User: The target is a bacterial DUF433 domain-containing protein, and the site mixes positive and negative charges with hydrophobic side chains across helices and loops. How can an antibody Fv complement such a surface?

Target: MTLHERIVRDPVICGGQPTFRGTRVLLRTVLGYLAHGERTETLLSDFPTLTEDDVRAAIAFAAASAAEDLPAPPPAPKDLKVA

Starting Fv: VH: QVQLVQSGAEVKKPGSSVKVSCKASGYILILRAMHWVRQAPGQGLEWIGYIFLLQGSIEYNQKFKDKATITADESTNTAYMELSSLRSEDTAVYYCARLSLNSHYWGQGTLVTVSS VL: DIQMTQSPSTLSASVGDRVTITCSASSSVKWLHWYQQKPGKAPKLLIYTASKLQSGVPARFSGSGSGTEFTLTISSLQPDDFATYYCHQWDPFSTTFGQGTKVEVK

Modelled complex:
Amino acid sequence: MTLHERIVRDPVICGGQPTFRGTRVLLRTVLGYLAHGERTETLLSDFPTLTEDDVRAAIAFAAASAAEDLPAPPPAPKDLKVA
Amino acid sequence: QVQLVQSGAEVKKPGSSVKVSCKASGYILILRAMHWVRQAPGQGLEWIGYIFLLQGSIEYNQKFKDKATITADESTNTAYMELSSLRSEDTAVYYCARLSLNSHYWGQGTLVTVSS
Amino acid sequence: DIQMTQSPSTLSASVGDRVTITCSASSSVKWLHWYQQKPGKAPKLLIYTASKLQSGVPARFSGSGSGTEFTLTISSLQPDDFATYYCHQWDPFSTTFGQGTKVEVK
């Protein structure tokens, strides 16, 4: 199974939001763990239905999304100190 | 160190409501499910439900679907459970708990006493 | 939902006895835990995933089983072991407790 095939949409699971194949775990949940600095082993302990390949699939999905036409970053605030 | 600290004991009259809080420290509450469990005097543990904000889910034991309302406040890292239309049968210790495959954290429990 | 039934509901035993508590599930369970609870205290995790001993738990505690049938064993009961024991089914989106087994002094 390729990393892309691990993330699926099923209308009757979580309202059709992206989930890991065979689970109710949302893609955004795994990405949220990673964005908050959680260790992979903690994530897999909370979601033992997932594997390391599922975590890699989440990162690959995010990388592919970043390669798509994302909005430009907003302008820096006027009072932001820049080194 | 994960720690769950619950609000203090409550004495309530039948027909009223109560809101129990559970403040989490040592982790970010919305990243994990927070469960509520009750234990009536001399009885076993009874699961009420959970809230898991990042996953976008709140689920209840069918028995408690019309009794309990579970919420959470990300800004204070605190979960809440409100019990409505209290009856004497609702007298129990109420626990919040973070449960996983190999780690568990329980609040100290909140005694809710419902009496006339 | 999965129903968890423990046997026996109450067990009278003496220090040094071998104690066995069983837990039956209405359908197959992947992750089964055992908790110990003493009066006025929150439950304490003893065994996770049917057979793995939690850190700091004495080796006289052991667990076995899979599918729908699980067993907690205390090989030689100690005074500290008089308590109530619960089996607990957990997965990321559901949880169920057995009704408990009280182990008391004979």

Model: It must balance charge pairing with close packing. All structures and binding changes here are computed, not measured. Numbering is sequential along each chain. Binder residues are marked heavy or light, and unmarked ones are the target's. Each mutant is compared with the incumbent, the best design so far.

User: Heavy I28 in CDR-H1 packs against H36, and light P92 in CDR-L3 against F47 and P48. Is heavy I28→P + light P92→I predicted to gain affinity?

Model: Yes, predicted affinity improves, making this the incumbent. The proline only grazes H36, but the isoleucine adds T49, and heavy L31 gains packing on Y33. Broader packing may explain it, though neither substitution is isolated.

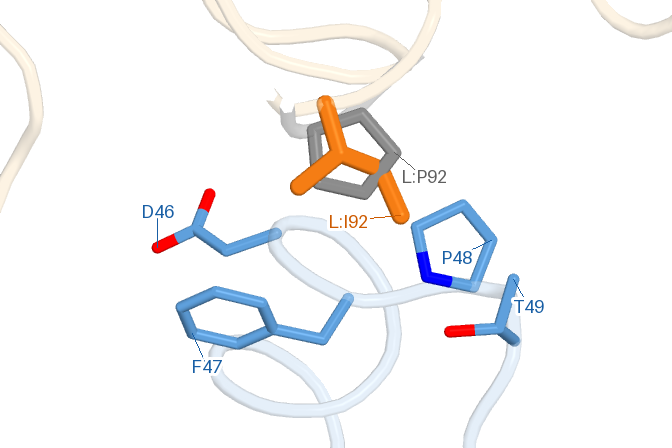
Light P92→I beside F47, P48 and T49, with the old side chain gray, the new one orange and target residues blue. In every panel, a dashed line is a polar contact in that particular model; the description keeps to bonds found in a majority of the models.

User: Heavy P28 grazes H36, and light W90 in CDR-L3 rests on P48. Will the target be bound less tightly after heavy P28→Q + light W90→K?

Model: Yes, far less tightly in the prediction. Glutamine also just brushes H36, while lysine finds no stable partner. Losing the aromatic ring against P48 is the likelier cause.

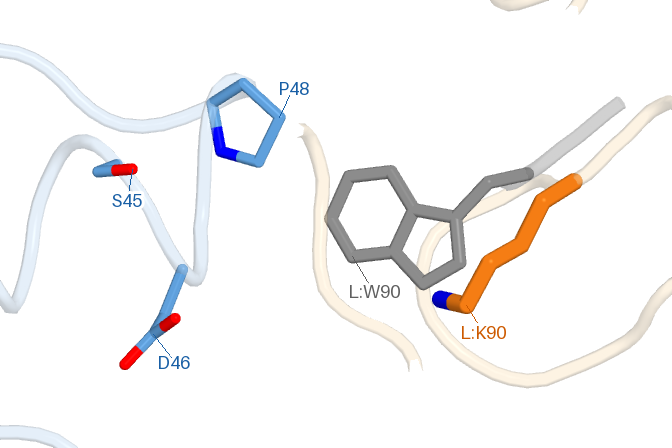
Light W90→K beside S45, D46 and P48.

User: Heavy R32 in CDR-H1 contacts Y33 and salt-bridges E38 and D46. Heavy L54 in CDR-H2 packs against T29 and G32, its backbone hydrogen-bonding to R28. How would heavy R32→W + heavy L54→D compare?

Model: Its predicted affinity is lower. Aspartate pairs with R28 and tryptophan lies against Y33, H36 and E38, but the binder shifts. Losing the bridges to both acids probably outweighs these gains.

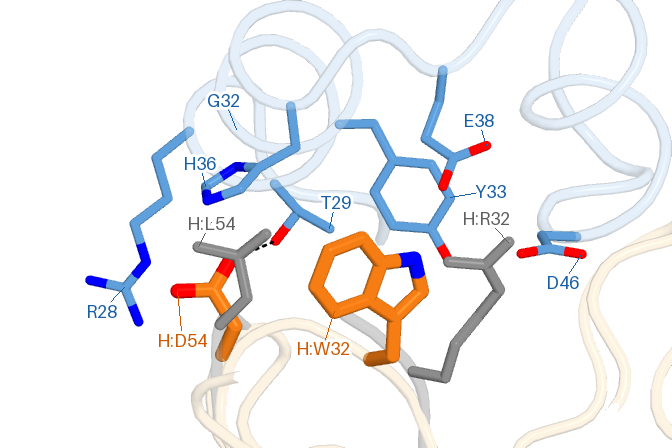
Heavy R32→W + heavy L54→D among R28, T29, Y33, E38 and D46.

User: Heavy P28 skims H36, as heavy G56 in CDR-H2 does R28. Is heavy P28→I + heavy G56→R a downgrade?

Model: Yes, a predicted downgrade. Isoleucine restores packing on H36, but arginine lands against the like-charged R28, so repulsion may contribute.

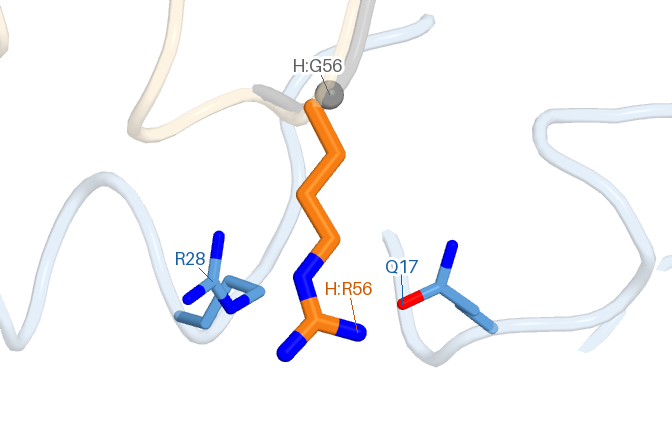
Heavy G56→R near Q17 and R28.

User: In CDR-H2, heavy F52 contacts F47, and heavy L54 covers T29 and G32. Does heavy F52→I + heavy L54→S gain affinity?

Model: No, predicted affinity is about unchanged, and the incumbent stays. Isoleucine makes no lasting contact, while serine adds a backbone hydrogen bond with T29. That bond and new packing by neighbors may offset the loss.

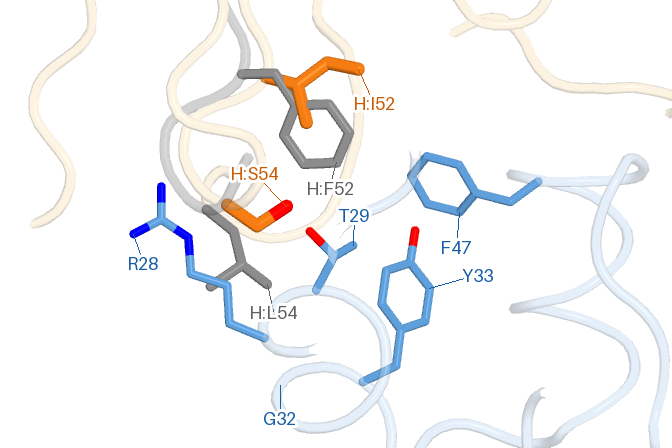
Heavy F52→I + heavy L54→S around R28, T29, G32 and F47.

User: Heavy L101 in CDR-H3 sits against S45 and P48. Will binding be looser after heavy L101→G?

Model: Yes, it is modelled as looser. Glycine hardly reaches S45 and D46, and light I92 loses P48 and T49. Leucine apparently supports packing by both chains.

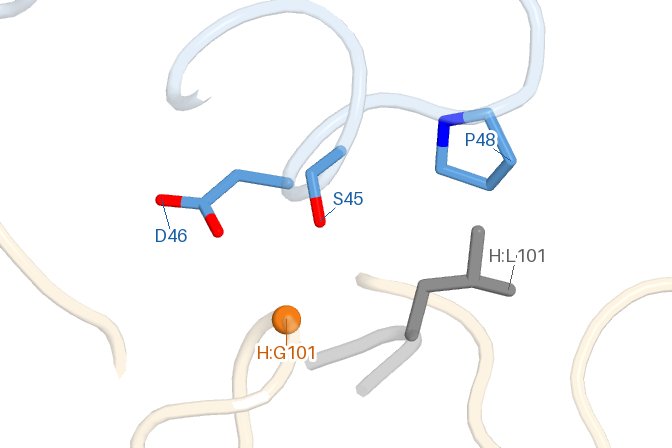
Heavy L101→G beside S45, D46 and P48.

User: Heavy L31 in CDR-H1 contacts Y33, H36 and E38, with a backbone hydrogen bond to Y33, while heavy L101 meets S45 and P48. How would heavy L31→F + heavy L101→Y compare?

Model: Lower affinity is expected. Phenylalanine contacts only G32 and H36, and tyrosine trades P48 for T42 and a backbone bond with D46. Either ring may fit poorly.

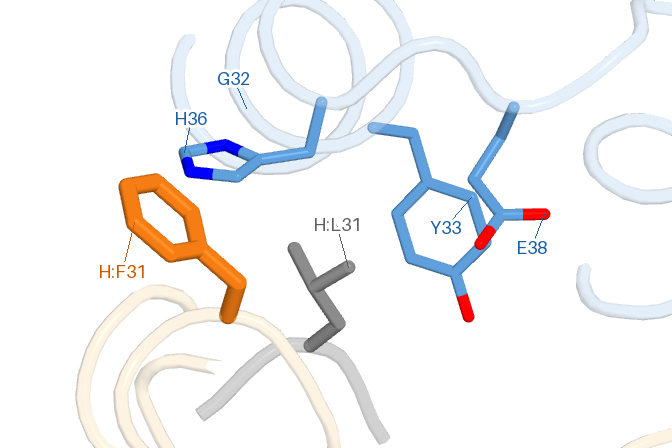
Heavy L31→F beside G32, Y33, H36 and E38.

User: Heavy L54 lies on T29 and G32, and light W90 on P48. Should heavy L54→P + light W90→N count as a downgrade?

Model: Yes, a large one by prediction. Proline keeps only the backbone bond to R28, asparagine leaves P48, and the binder moves. Both mutants lacking light W90 fare badly, suggesting its ring matters, though each carries another substitution.

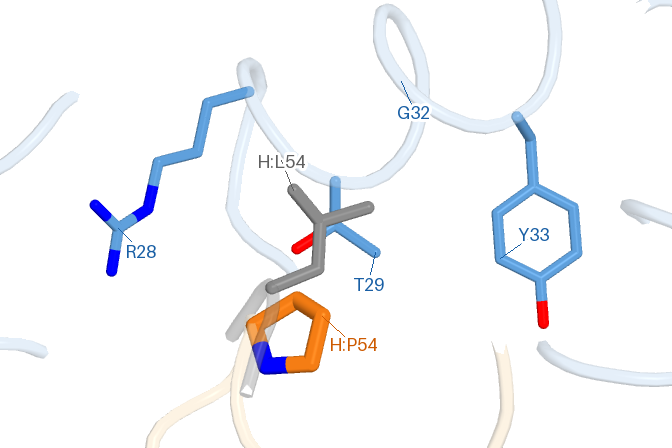
Heavy L54→P beside R28, T29, G32 and Y33.

User: Light F93 in CDR-L3 packs against R24 and V25. Is light F93→I a gain-of-affinity substitution?

Model: No, it reduces computed affinity. Isoleucine holds neither residue, and the salt bridge from heavy E59 to R24 disappears. A broad ring may keep R24 in place.

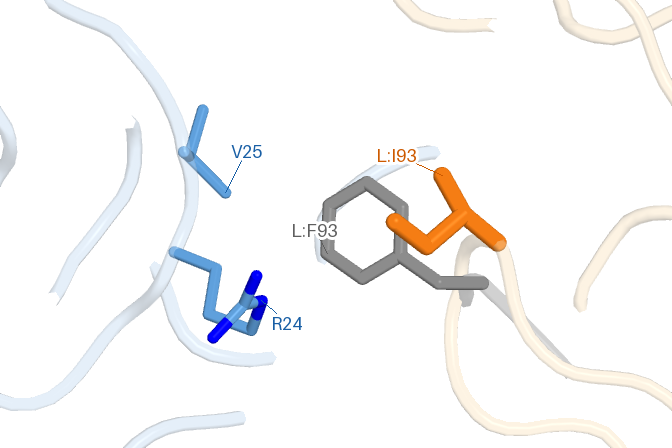
Light F93→I beside R24 and V25.

User: Heavy E59 in CDR-H2 pairs with R24, and heavy L101 contacts S45 and P48. Will the target be held less tightly after heavy E59→V + heavy L101→S?

Model: Yes, much less tightly by prediction. No reliable bound arrangement emerges, so new contacts cannot be read. Removing a salt bridge and hydrophobic packing together may be too costly.

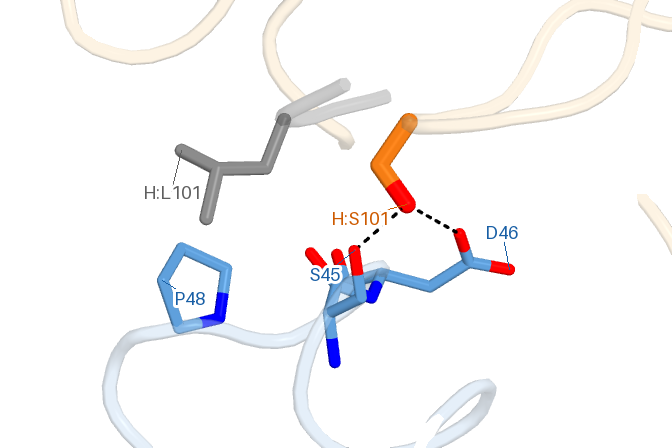
Heavy L101→S with S45, D46 and P48.

User: Heavy L31 touches Y33, H36 and E38. Imagine a version differing only by heavy L31→F. How would it compare?

Model: Its modelled affinity is lower. The backbone bond to Y33 survives, but the ring packs against G32 and H36, abandoning Y33 and E38. Leucine's shape seems to fit better.

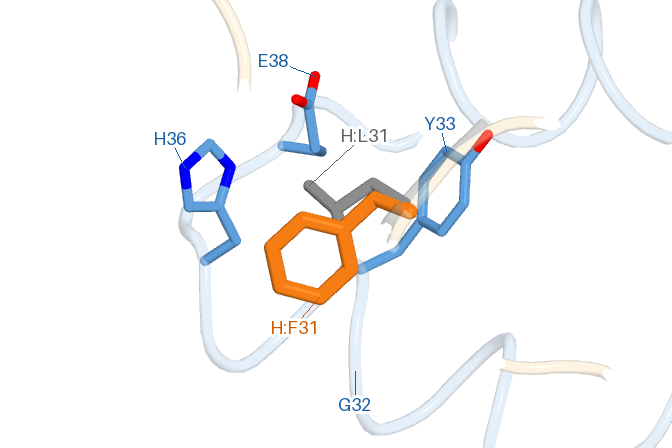
Heavy L31→F among G32, Y33, H36 and E38.

User: Heavy F52 rests against F47. Is heavy F52→K a downgrade?

Model: Yes, a large predicted downgrade. Lysine touches F47 and hydrogen-bonds to the backbone of D46, but the binder shifts and heavy E59 loses R24. Since isoleucine is tolerated here in a paired mutant, the charge is a likelier problem than the missing ring.

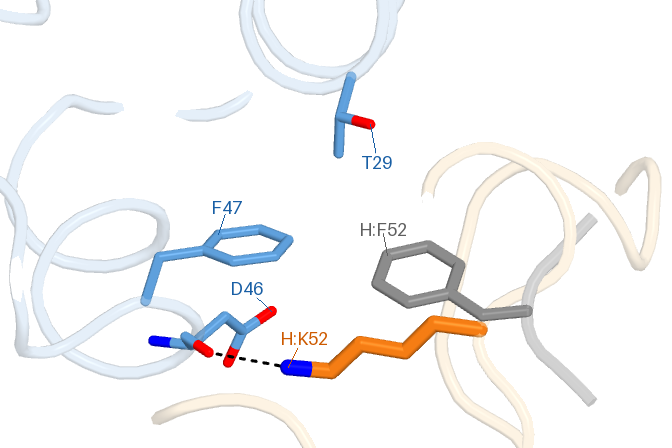
Heavy F52→K beside T29, D46 and F47.

User: Heavy L54 packs against T29 and G32 and bonds to R28 through its backbone. Does heavy L54→I gain affinity?

Model: Yes, predicted affinity improves, and this becomes the incumbent. Isoleucine keeps that bond and T29, exchanging G32 for packing on R28. Branching nearer the backbone may suit this helix surface.

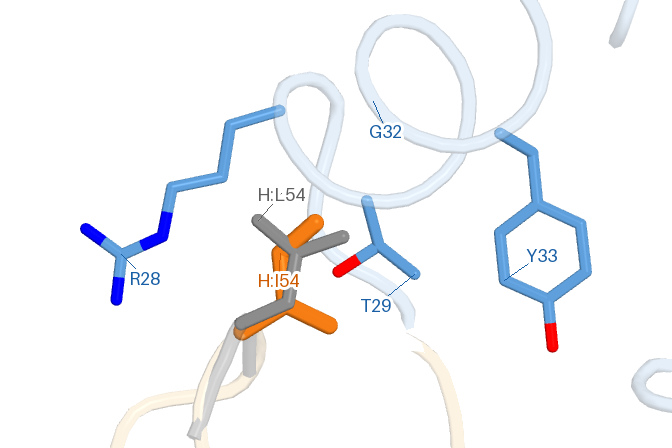
Heavy L54→I beside R28, T29, G32 and Y33.

User: In this new incumbent, heavy L31 still touches Y33, H36 and E38. Will binding be looser after heavy L31→F?

Model: Yes, looser in the prediction. Phenylalanine now covers G32, Y33 and H36 but misses E38. Every mutant carrying it loses that contact, which may explain the penalty.

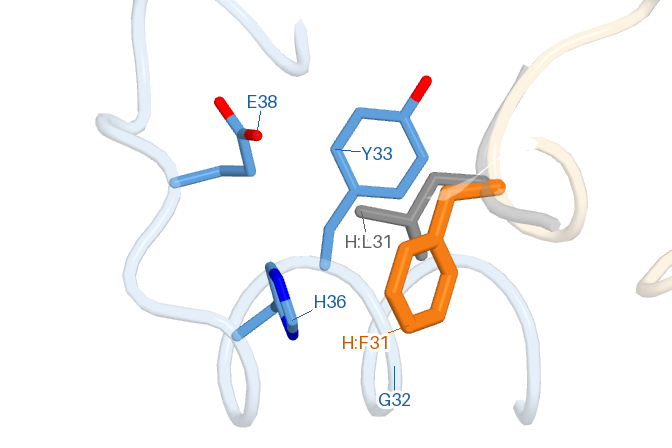
Heavy L31→F with G32, Y33, H36 and E38.

User: Heavy R32 packs against Y33 and bridges E38 and D46, while light F93 covers R24 and V25. How would heavy R32→K + light F93→W compare?

Model: Predicted affinity is higher, so it replaces the incumbent. Lysine preserves Y33 and both salt bridges. Tryptophan keeps R24 and V25 and adds a hydrogen bond to the backbone of A83. That bond plausibly helps, but the credit cannot be divided.

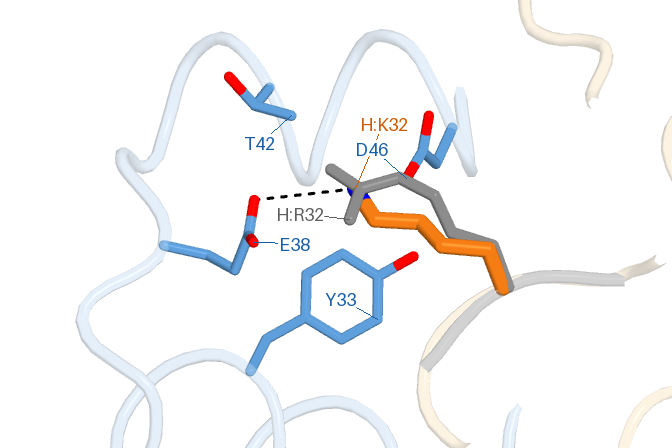
Heavy R32→K beside Y33, E38, T42 and D46.

User: Which design is best overall?

Model: This last one, carrying heavy I28→P + heavy R32→K + heavy L54→I + light P92→I + light F93→W. Its interface is confidently modelled, and it is predicted to bind far better than the start.

Final Fv: VH: QVQLVQSGAEVKKPGSSVKVSCKASGYPLILKAMHWVRQAPGQGLEWIGYIFLIQGSIEYNQKFKDKATITADESTNTAYMELSSLRSEDTAVYYCARLSLNSHYWGQGTLVTVSS VL: DIQMTQSPSTLSASVGDRVTITCSASSSVKWLHWYQQKPGKAPKLLIYTASKLQSGVPARFSGSGSGTEFTLTISSLQPDDFATYYCHQWDIWSTTFGQGTKVEVK

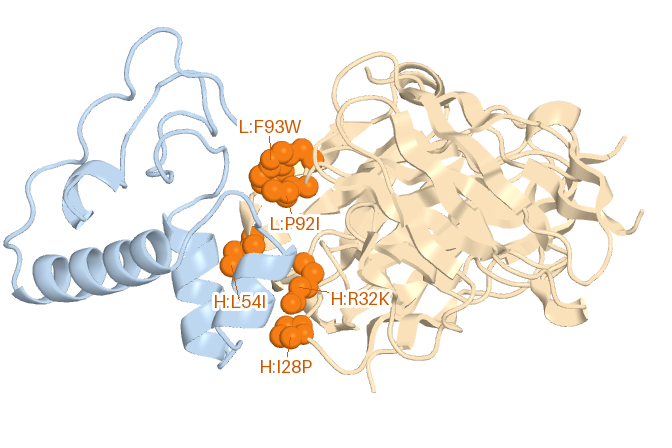
The final complex, with the target pale blue, the binder pale orange and side chains differing from the start as orange spheres.

User: What does this target want from a binder?

Model: The predictions favor hydrophobic cover over F47, P48 and T49, from heavy F52, heavy L101, light W90 and light I92. Along the helix, they favor leucine at heavy 31 and isoleucine at heavy 54. They also favor a positive side chain at heavy 32 for E38 and D46, an acid at heavy 59 for R24, and a large aromatic at light 93. Heavy Q55, S100 and N102 supply hydrogen bonds but remain untested.

They disfavor lysine at heavy 52, phenylalanine at heavy 31, glycine at heavy 101 and isoleucine at light 93. Paired mutants also caution, less firmly, against replacing light W90 or placing a positive charge beside R28.